A minibinder against stage II sporulation protein AA

The binder covers a mostly helical surface of stage II sporulation protein AA, the anti-sigma F factor antagonist, from Clostridiaceae. It is a patch of hydrophobic side chains bordered by polar and charged ones.

The target sequence is: MNYIIQEKQLTFYLAQNPTATNVNTFLQYMYQVLDSKELINEVIIDFDEVQYVDSTGITFLIGLYRHLARGDRKMRITNAKKEIMDLFEIVNLTELFQVNK

The 84-residue binder starts as: HHHSEEELERIFIELAIEFQKAVFEFLEEDEGGDDPGFKALLRDLLPKFEELLEALEEQDDPSARKMVRVIRMAIEILRDLLQQ

The predicted pose of the binder on its target:
Amino acid sequence: MNYIIQEKQLTFYLAQNPTATNVNTFLQYMYQVLDSKELINEVIIDFDEVQYVDSTGITFLIGLYRHLARGDRKMRITNAKKEIMDLFEIVNLTELFQVNK
Amino acid sequence: HHHSEEELERIFIELAIEFQKAVFEFLEEDEGGDDPGFKALLRDLLPKFEELLEALEEQDDPSARKMVRVIRMAIEILRDLLQQ
Repeated sequence: MNYIIQEKQLTFYLAQNPTATNVNTFLQYMYQVLDSKELINEVIIDFDEVQYVDSTGITFLIGLYRHLARGDRKMRITNAKKEIMDLFEIVNLTELFQVNK
Repeated sequence: HHHSEEELERIFIELAIEFQKAVFEFLEEDEGGDDPGFKALLRDLLPKFEELLEALEEQDDPSARKMVRVIRMAIEILRDLLQQ
């Protein structure tokens, strides 16, 4: 997983599908990166390489959103494929995660 | 001939709204759901989704496949939140 910082915005590029096998590793890495970046006020999760998300992946995103919101940081998702957009719409999370905005 | 497709869609929409409320309550909690009221909400909601899933699977209607997939996902998310 790579990241880029532009002004106060940090983008994480997911290189793997967020599933039960890897979301804990994602969280630990993201928290370590963000702990040293106090000026960041918006986090973008790029889904361009993501083909699949399971329920644990969705729960991971919900937990990440809550963690960021406690620190007054915004979260949004970009480049999600249609199938993944459909999942977010159905569970009514598209607006919460600002998907493809 | 247990439920009309329109009736099941209405129940689905109502449960989707309740699911969104449960996620919102989770987002407002300090420490991931040790609040007895929040866990009680999730425990009440989970069997309603399970019942809807059974009704949709009984119909074996191809047009309901998207709803079935969503309901299965919602059930797993609710179980994950209850484990927090």

All the structures and binding changes here come from computation, not experiment. In the starting model, V23, F26 and L27 of the binder's first helix lie across target I62, Y65, R66 and L96, while binder Q20 hydrogen-bonds to target N92. The third helix sets V70, M73 and I77 against target I90, L87 and I58, respectively. Each mutant is compared with the parent sequence, meaning the best design up to that point.

Adding D80Q to the binder should make binding tighter. The aspartate, in the third helix, only grazes target S55, T56 and T59, whereas glutamine rests against both threonines and hydrogen-bonds to them. Its extra reach and its ability to donate hydrogen bonds probably suit these hydroxyls. Q80 enters the parent sequence.

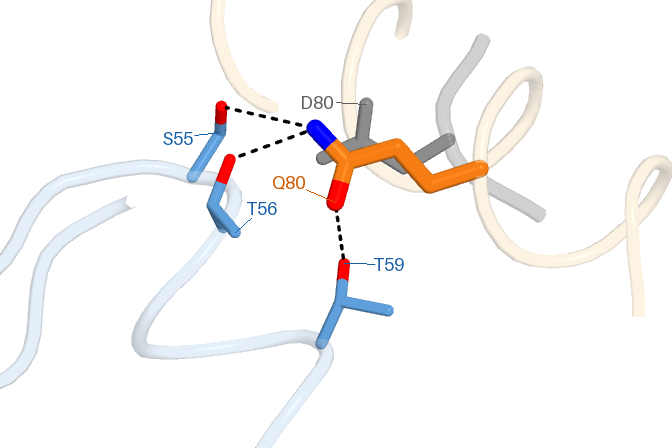
D80Q beside target S55, T56 and T59, with the old side chain gray, the new one orange and target residues blue. These views use one predicted model apiece and draw its polar contacts as dashes; only those that persist from model to model count as bonds in the text.

In this model, E31D appears to leave the binder no better or worse at binding. The loop glutamate forms a salt bridge with target R70, and the shorter aspartate only brushes R66 and R70. That bridge seems to be worth little, and the parent sequence stays.

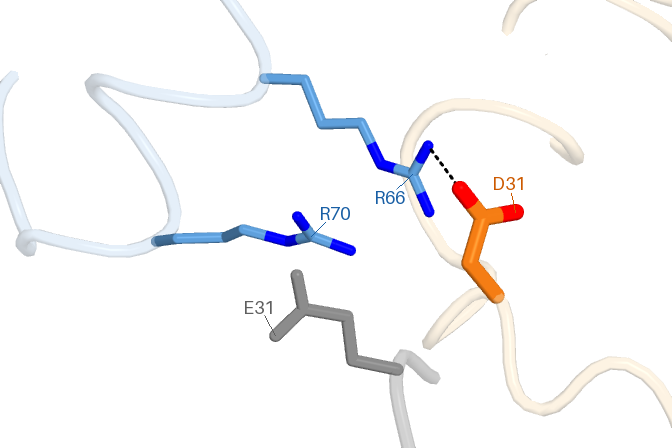
E31D near target R66 and R70, with the old binder laid onto the new pose.

The modeling suggests that E29Q/D30L/E31L greatly loosens binding. In the parent sequence this acidic loop faces target R70, with a backbone hydrogen bond from E29, a glancing contact from D30 and the E31 salt bridge. The mutant has no reliable placement on the target. Stripping the charge opposite an arginine may be responsible, though the changes cannot be separated, and none is kept.

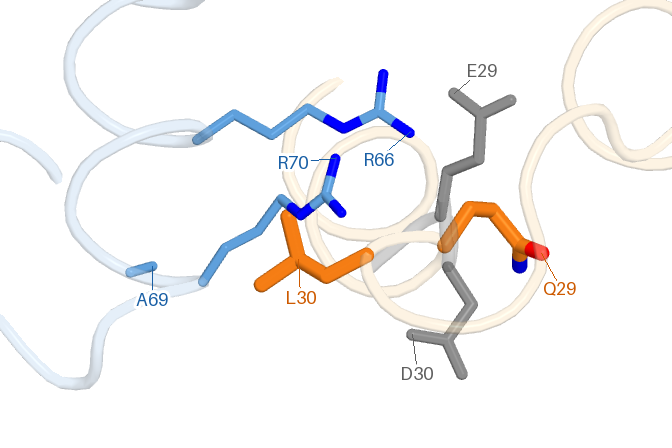
D30L and E29Q near target R66, A69 and R70.

If Q20L is introduced, binding is predicted to weaken sharply. The glutamine, in the first helix, lies against target N92 and hydrogen-bonds to its backbone. A leucine side chain cannot make that bond, which may be why no convincing complex emerges. Q20 stays.

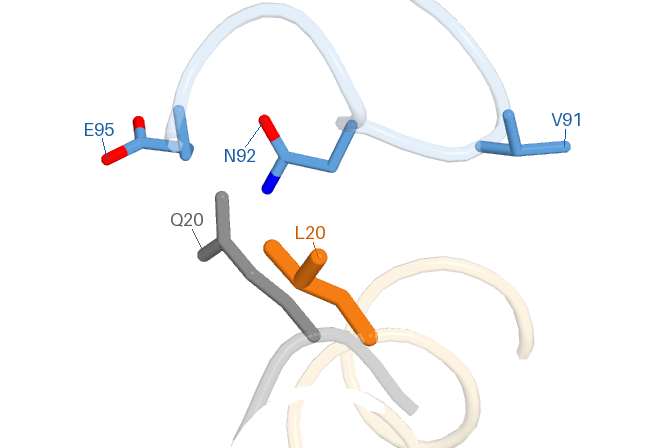
Q20L beside target V91, N92 and E95.

The mutant F26Y/E76R/Q80D is classed by the prediction as strongly affinity-lowering. Before the changes, F26 packs against target I62 and R66, E76 against S55, and Q80 bonds to T56 and T59. Afterwards the binder's position is uncertain. Q80D undoes an earlier gain, but the added hydroxyl at 26 or the charge reversal at 76 could also contribute. All are discarded.

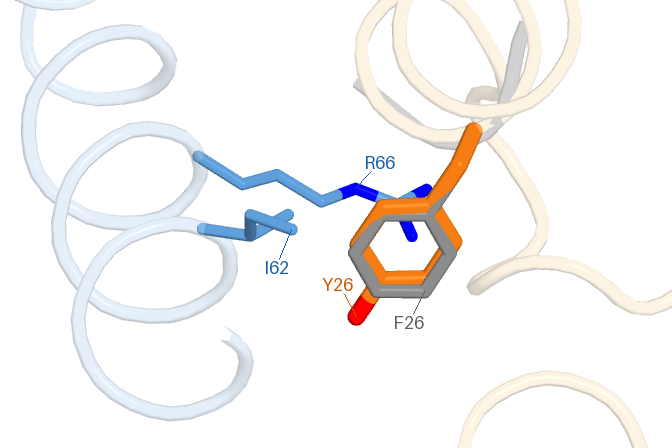
F26Y beside target I62 and R66.

In terms of predicted binding, Q20S puts the binder on par with the parent sequence. Serine still touches target N92 and hydrogen-bonds to it, and elsewhere binder F12, F19 and M73 pick up target I90, V91 and I58, respectively. Set beside the leucine result, this suggests that hydrogen bonding matters more than length at position 20. The parent sequence keeps its glutamine.

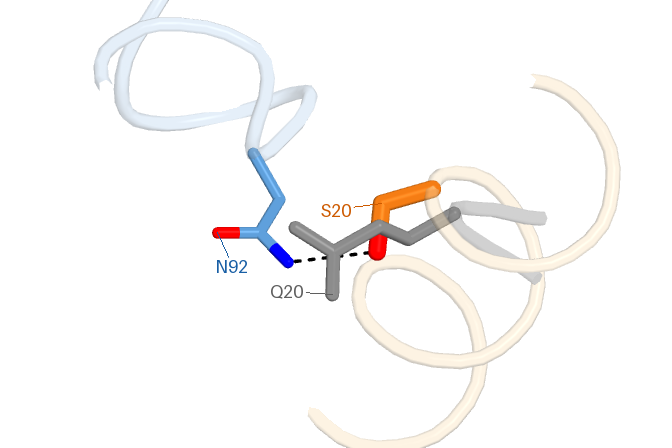
Q20S beside target N92.

Adding A16S/E31F should make binding no different. In the first helix, A16 just reaches target N92, and serine makes similarly faint contact with I90 and N92. Phenylalanine at 31 gives up the R70 salt bridge and finds no lasting partner, so the bridge again looks dispensable. Neither change is carried forward.

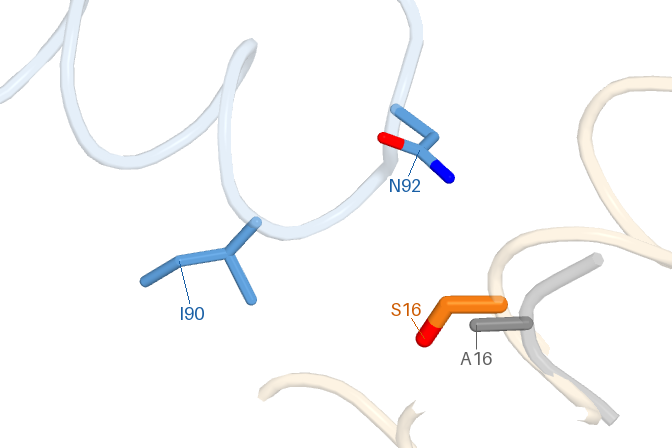
A16S near target I90 and N92.

In this model, P36R appears to leave the binder better at binding. Neither proline nor arginine at this loop position holds any contact with the target, so the gain has no direct explanation. Binder F12, F19 and F24 do newly pack against target I90, L93 and L96, respectively, so perhaps the altered loop lets the first helix settle differently. R36 joins the parent sequence.

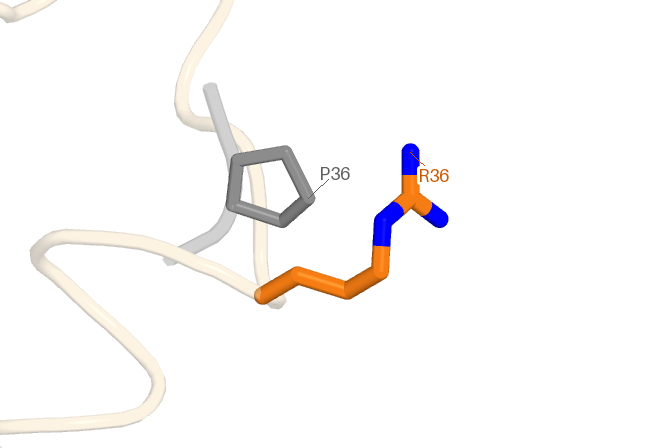
P36R, with the old binder laid onto the new pose and no target residue close enough to draw.

The modeling suggests that F19L/F26W loosens binding a great deal. In the first helix, F19 covers target V91 and L93, while F26 lies on I62 and R66 and makes a backbone hydrogen bond to R66. The mutant cannot be placed with confidence. Leucine may underfill one site, or tryptophan may crowd the other; both phenylalanines stay.

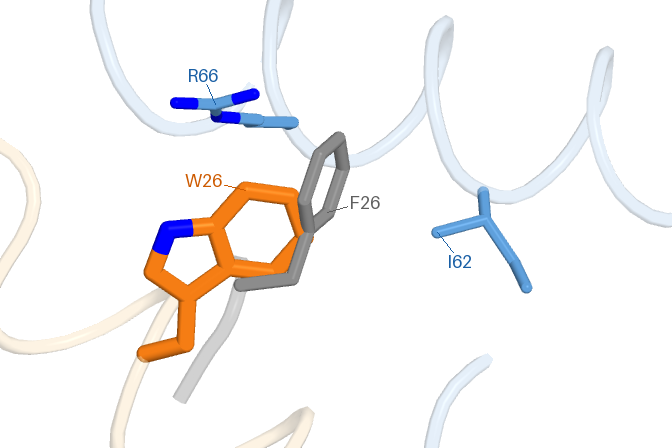
F26W beside target I62 and R66.

If K66P is introduced into the binder, binding is expected to become much weaker. The lysine leans on target I90, and proline makes no stable contact. Binder Q80 also loses a hydrogen bond to target S55, although E29 gains a backbone bond to target R66. Proline lacks the amide hydrogen a helix relies on, so it plausibly distorts the third helix. It is not kept.

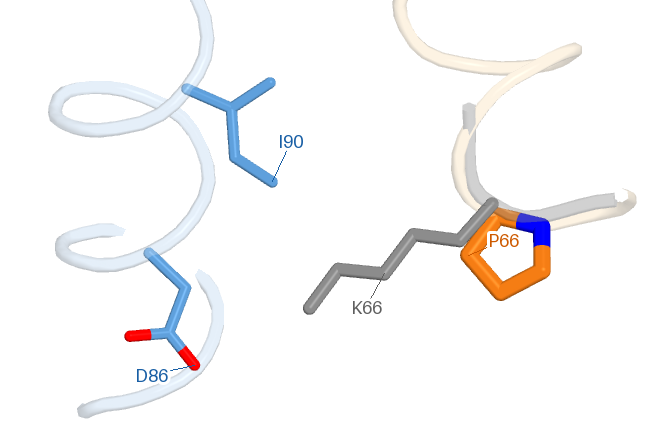
K66P near target D86 and I90.

The mutant F19E is computed to be strongly affinity-lowering. It replaces the ring lying on target V91 and L93 with a carboxylate, and no trustworthy binding pose remains. Pressing a charge against hydrophobic side chains is the likely cost. F19 stays.

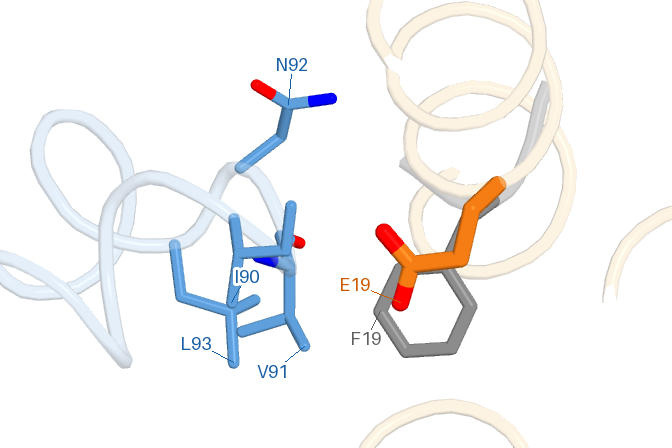
F19E beside target I90, V91, N92 and L93.

In terms of binding, V23A/M73L/E76R presumably makes the binder far inferior to the parent sequence in the model. There V23 contacts target I62 and L93, M73 lies along D54, S55 and L87, and E76 hydrogen-bonds to S55. The mutant has no well-defined pose. E76R has now appeared in two heavy losses, but never alone, so the blame cannot be assigned. None of these changes is retained.

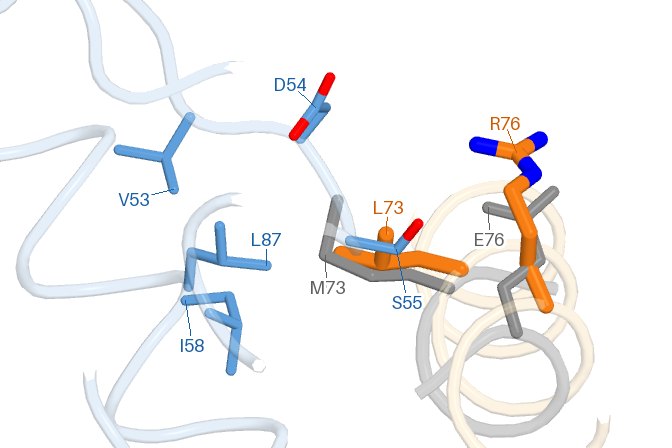
M73L and E76R near target V53, D54, S55, I58 and L87, with the mutant laid onto the earlier design's pose.

Adding V23G should make binding far weaker. Glycine removes the side chain that packs against target I62 and L93, and the model no longer settles on a complex. An unfilled hydrophobic space and a floppier first helix could both contribute, and alanine may have left a similar gap in the previous mutant. V23 stays.

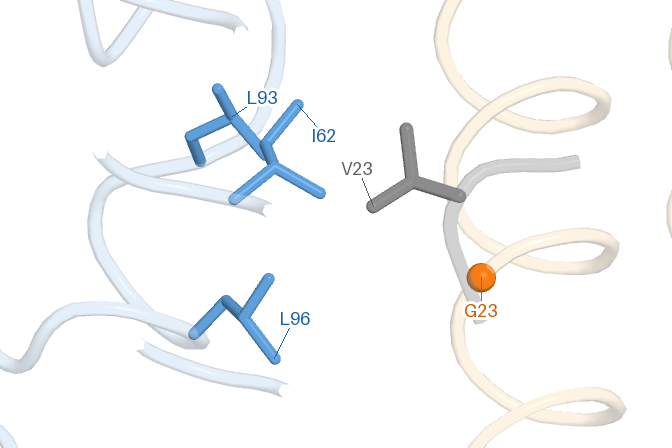
V23G beside target I62, L93 and L96.

In this model, L27I/V70I appears to leave the binder better at binding. I27 touches target Y65, R66 and L96, just as leucine does, and I70 sits on target I90, just as valine does; binder K66 loses its contact with I90. With the same partners, the gain may come from a closer hydrophobic fit, though neither change can be credited alone. Both enter the parent sequence.

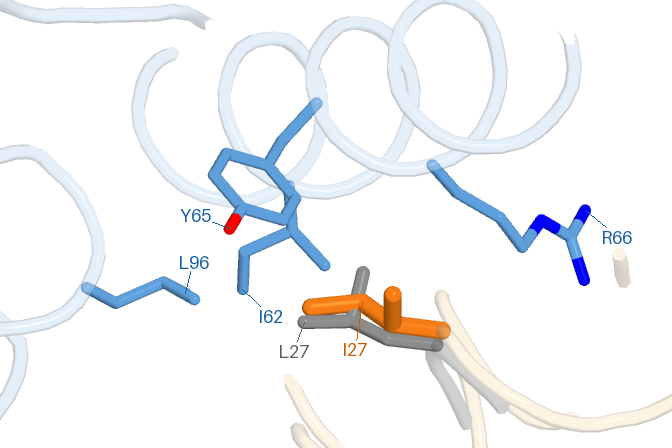
L27I beside target I62, Y65, R66 and L96.

The modeled complex suggests that M73L, on its own, loosens binding. Methionine in the third helix contacts target D54, S55 and L87; leucine keeps the last two but trades D54 for I58. The longer, unbranched methionine probably follows this surface better, and it is retained.

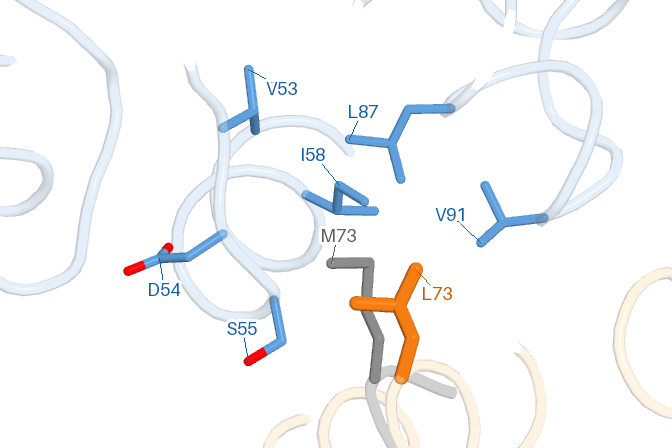
M73L among target V53, D54, S55, I58, L87 and V91.

If A22L/F24I/I77V is introduced, binding is predicted to improve. Position 22 has no persistent target contact before or after, I24 gives up the phenylalanine's contact with target L96, and V77 keeps the isoleucine's partners, S55 and I58. Binder I27 gains target I62, while Q80 lets go of T56. These contacts do not clearly account for the improvement, and the changes are carried forward together.

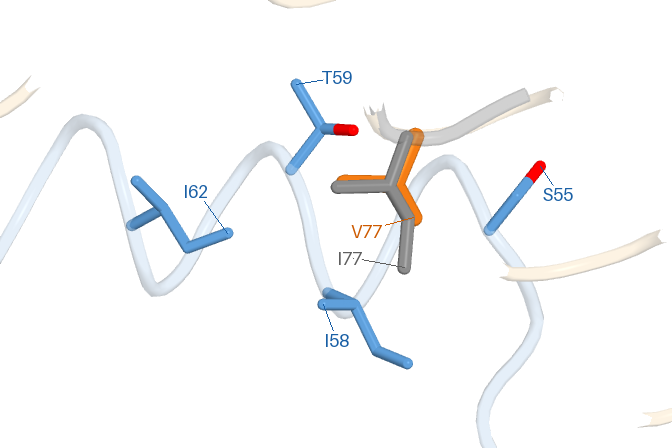
I77V beside target S55, I58, T59 and I62.

The best design overall combines A22L/F24I/L27I/P36R/V70I/I77V/D80Q. It has a confidently modeled interface and is predicted to bind far better than the starting design.

Its sequence is: HHHSEEELERIFIELAIEFQKLVIEFIEEDEGGDDRGFKALLRDLLPKFEELLEALEEQDDPSARKMVRIIRMAIEVLRQLLQQ

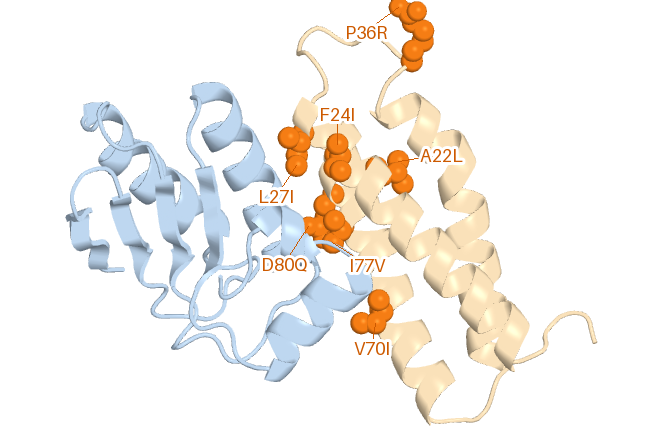
The final complex, with the target pale blue, the binder pale orange and side chains that differ from the start as orange spheres.

The predictions favor a binder that covers this target's hydrophobic patch with two helices. On the first, that means F19 over target V91 and L93, V23 against I62 and L93, F26 against I62 and R66, and I27 reaching Y65 and L96. On the third, it means aliphatic side chains at 70, 77 and 81 against target I90, I58 and I62, with methionine preferred to leucine at 73 by L87. At the edges, the models favor hydrogen bonding: glutamine or serine at 20 for target N92, and glutamine over aspartate at 80, where it finally bonds to S55 and T59. Arginine at 36 is preferred to proline, apparently indirectly.

The predictions argue against a negative charge at 19, leucine at 20, glycine at 23 and proline at 66. The salt bridge from binder E31 to target R70 seems optional, but neutralizing 29 through 31 together fares badly. Larger rings at 26 and arginine at 76 also deserve caution, though they appear only alongside other changes.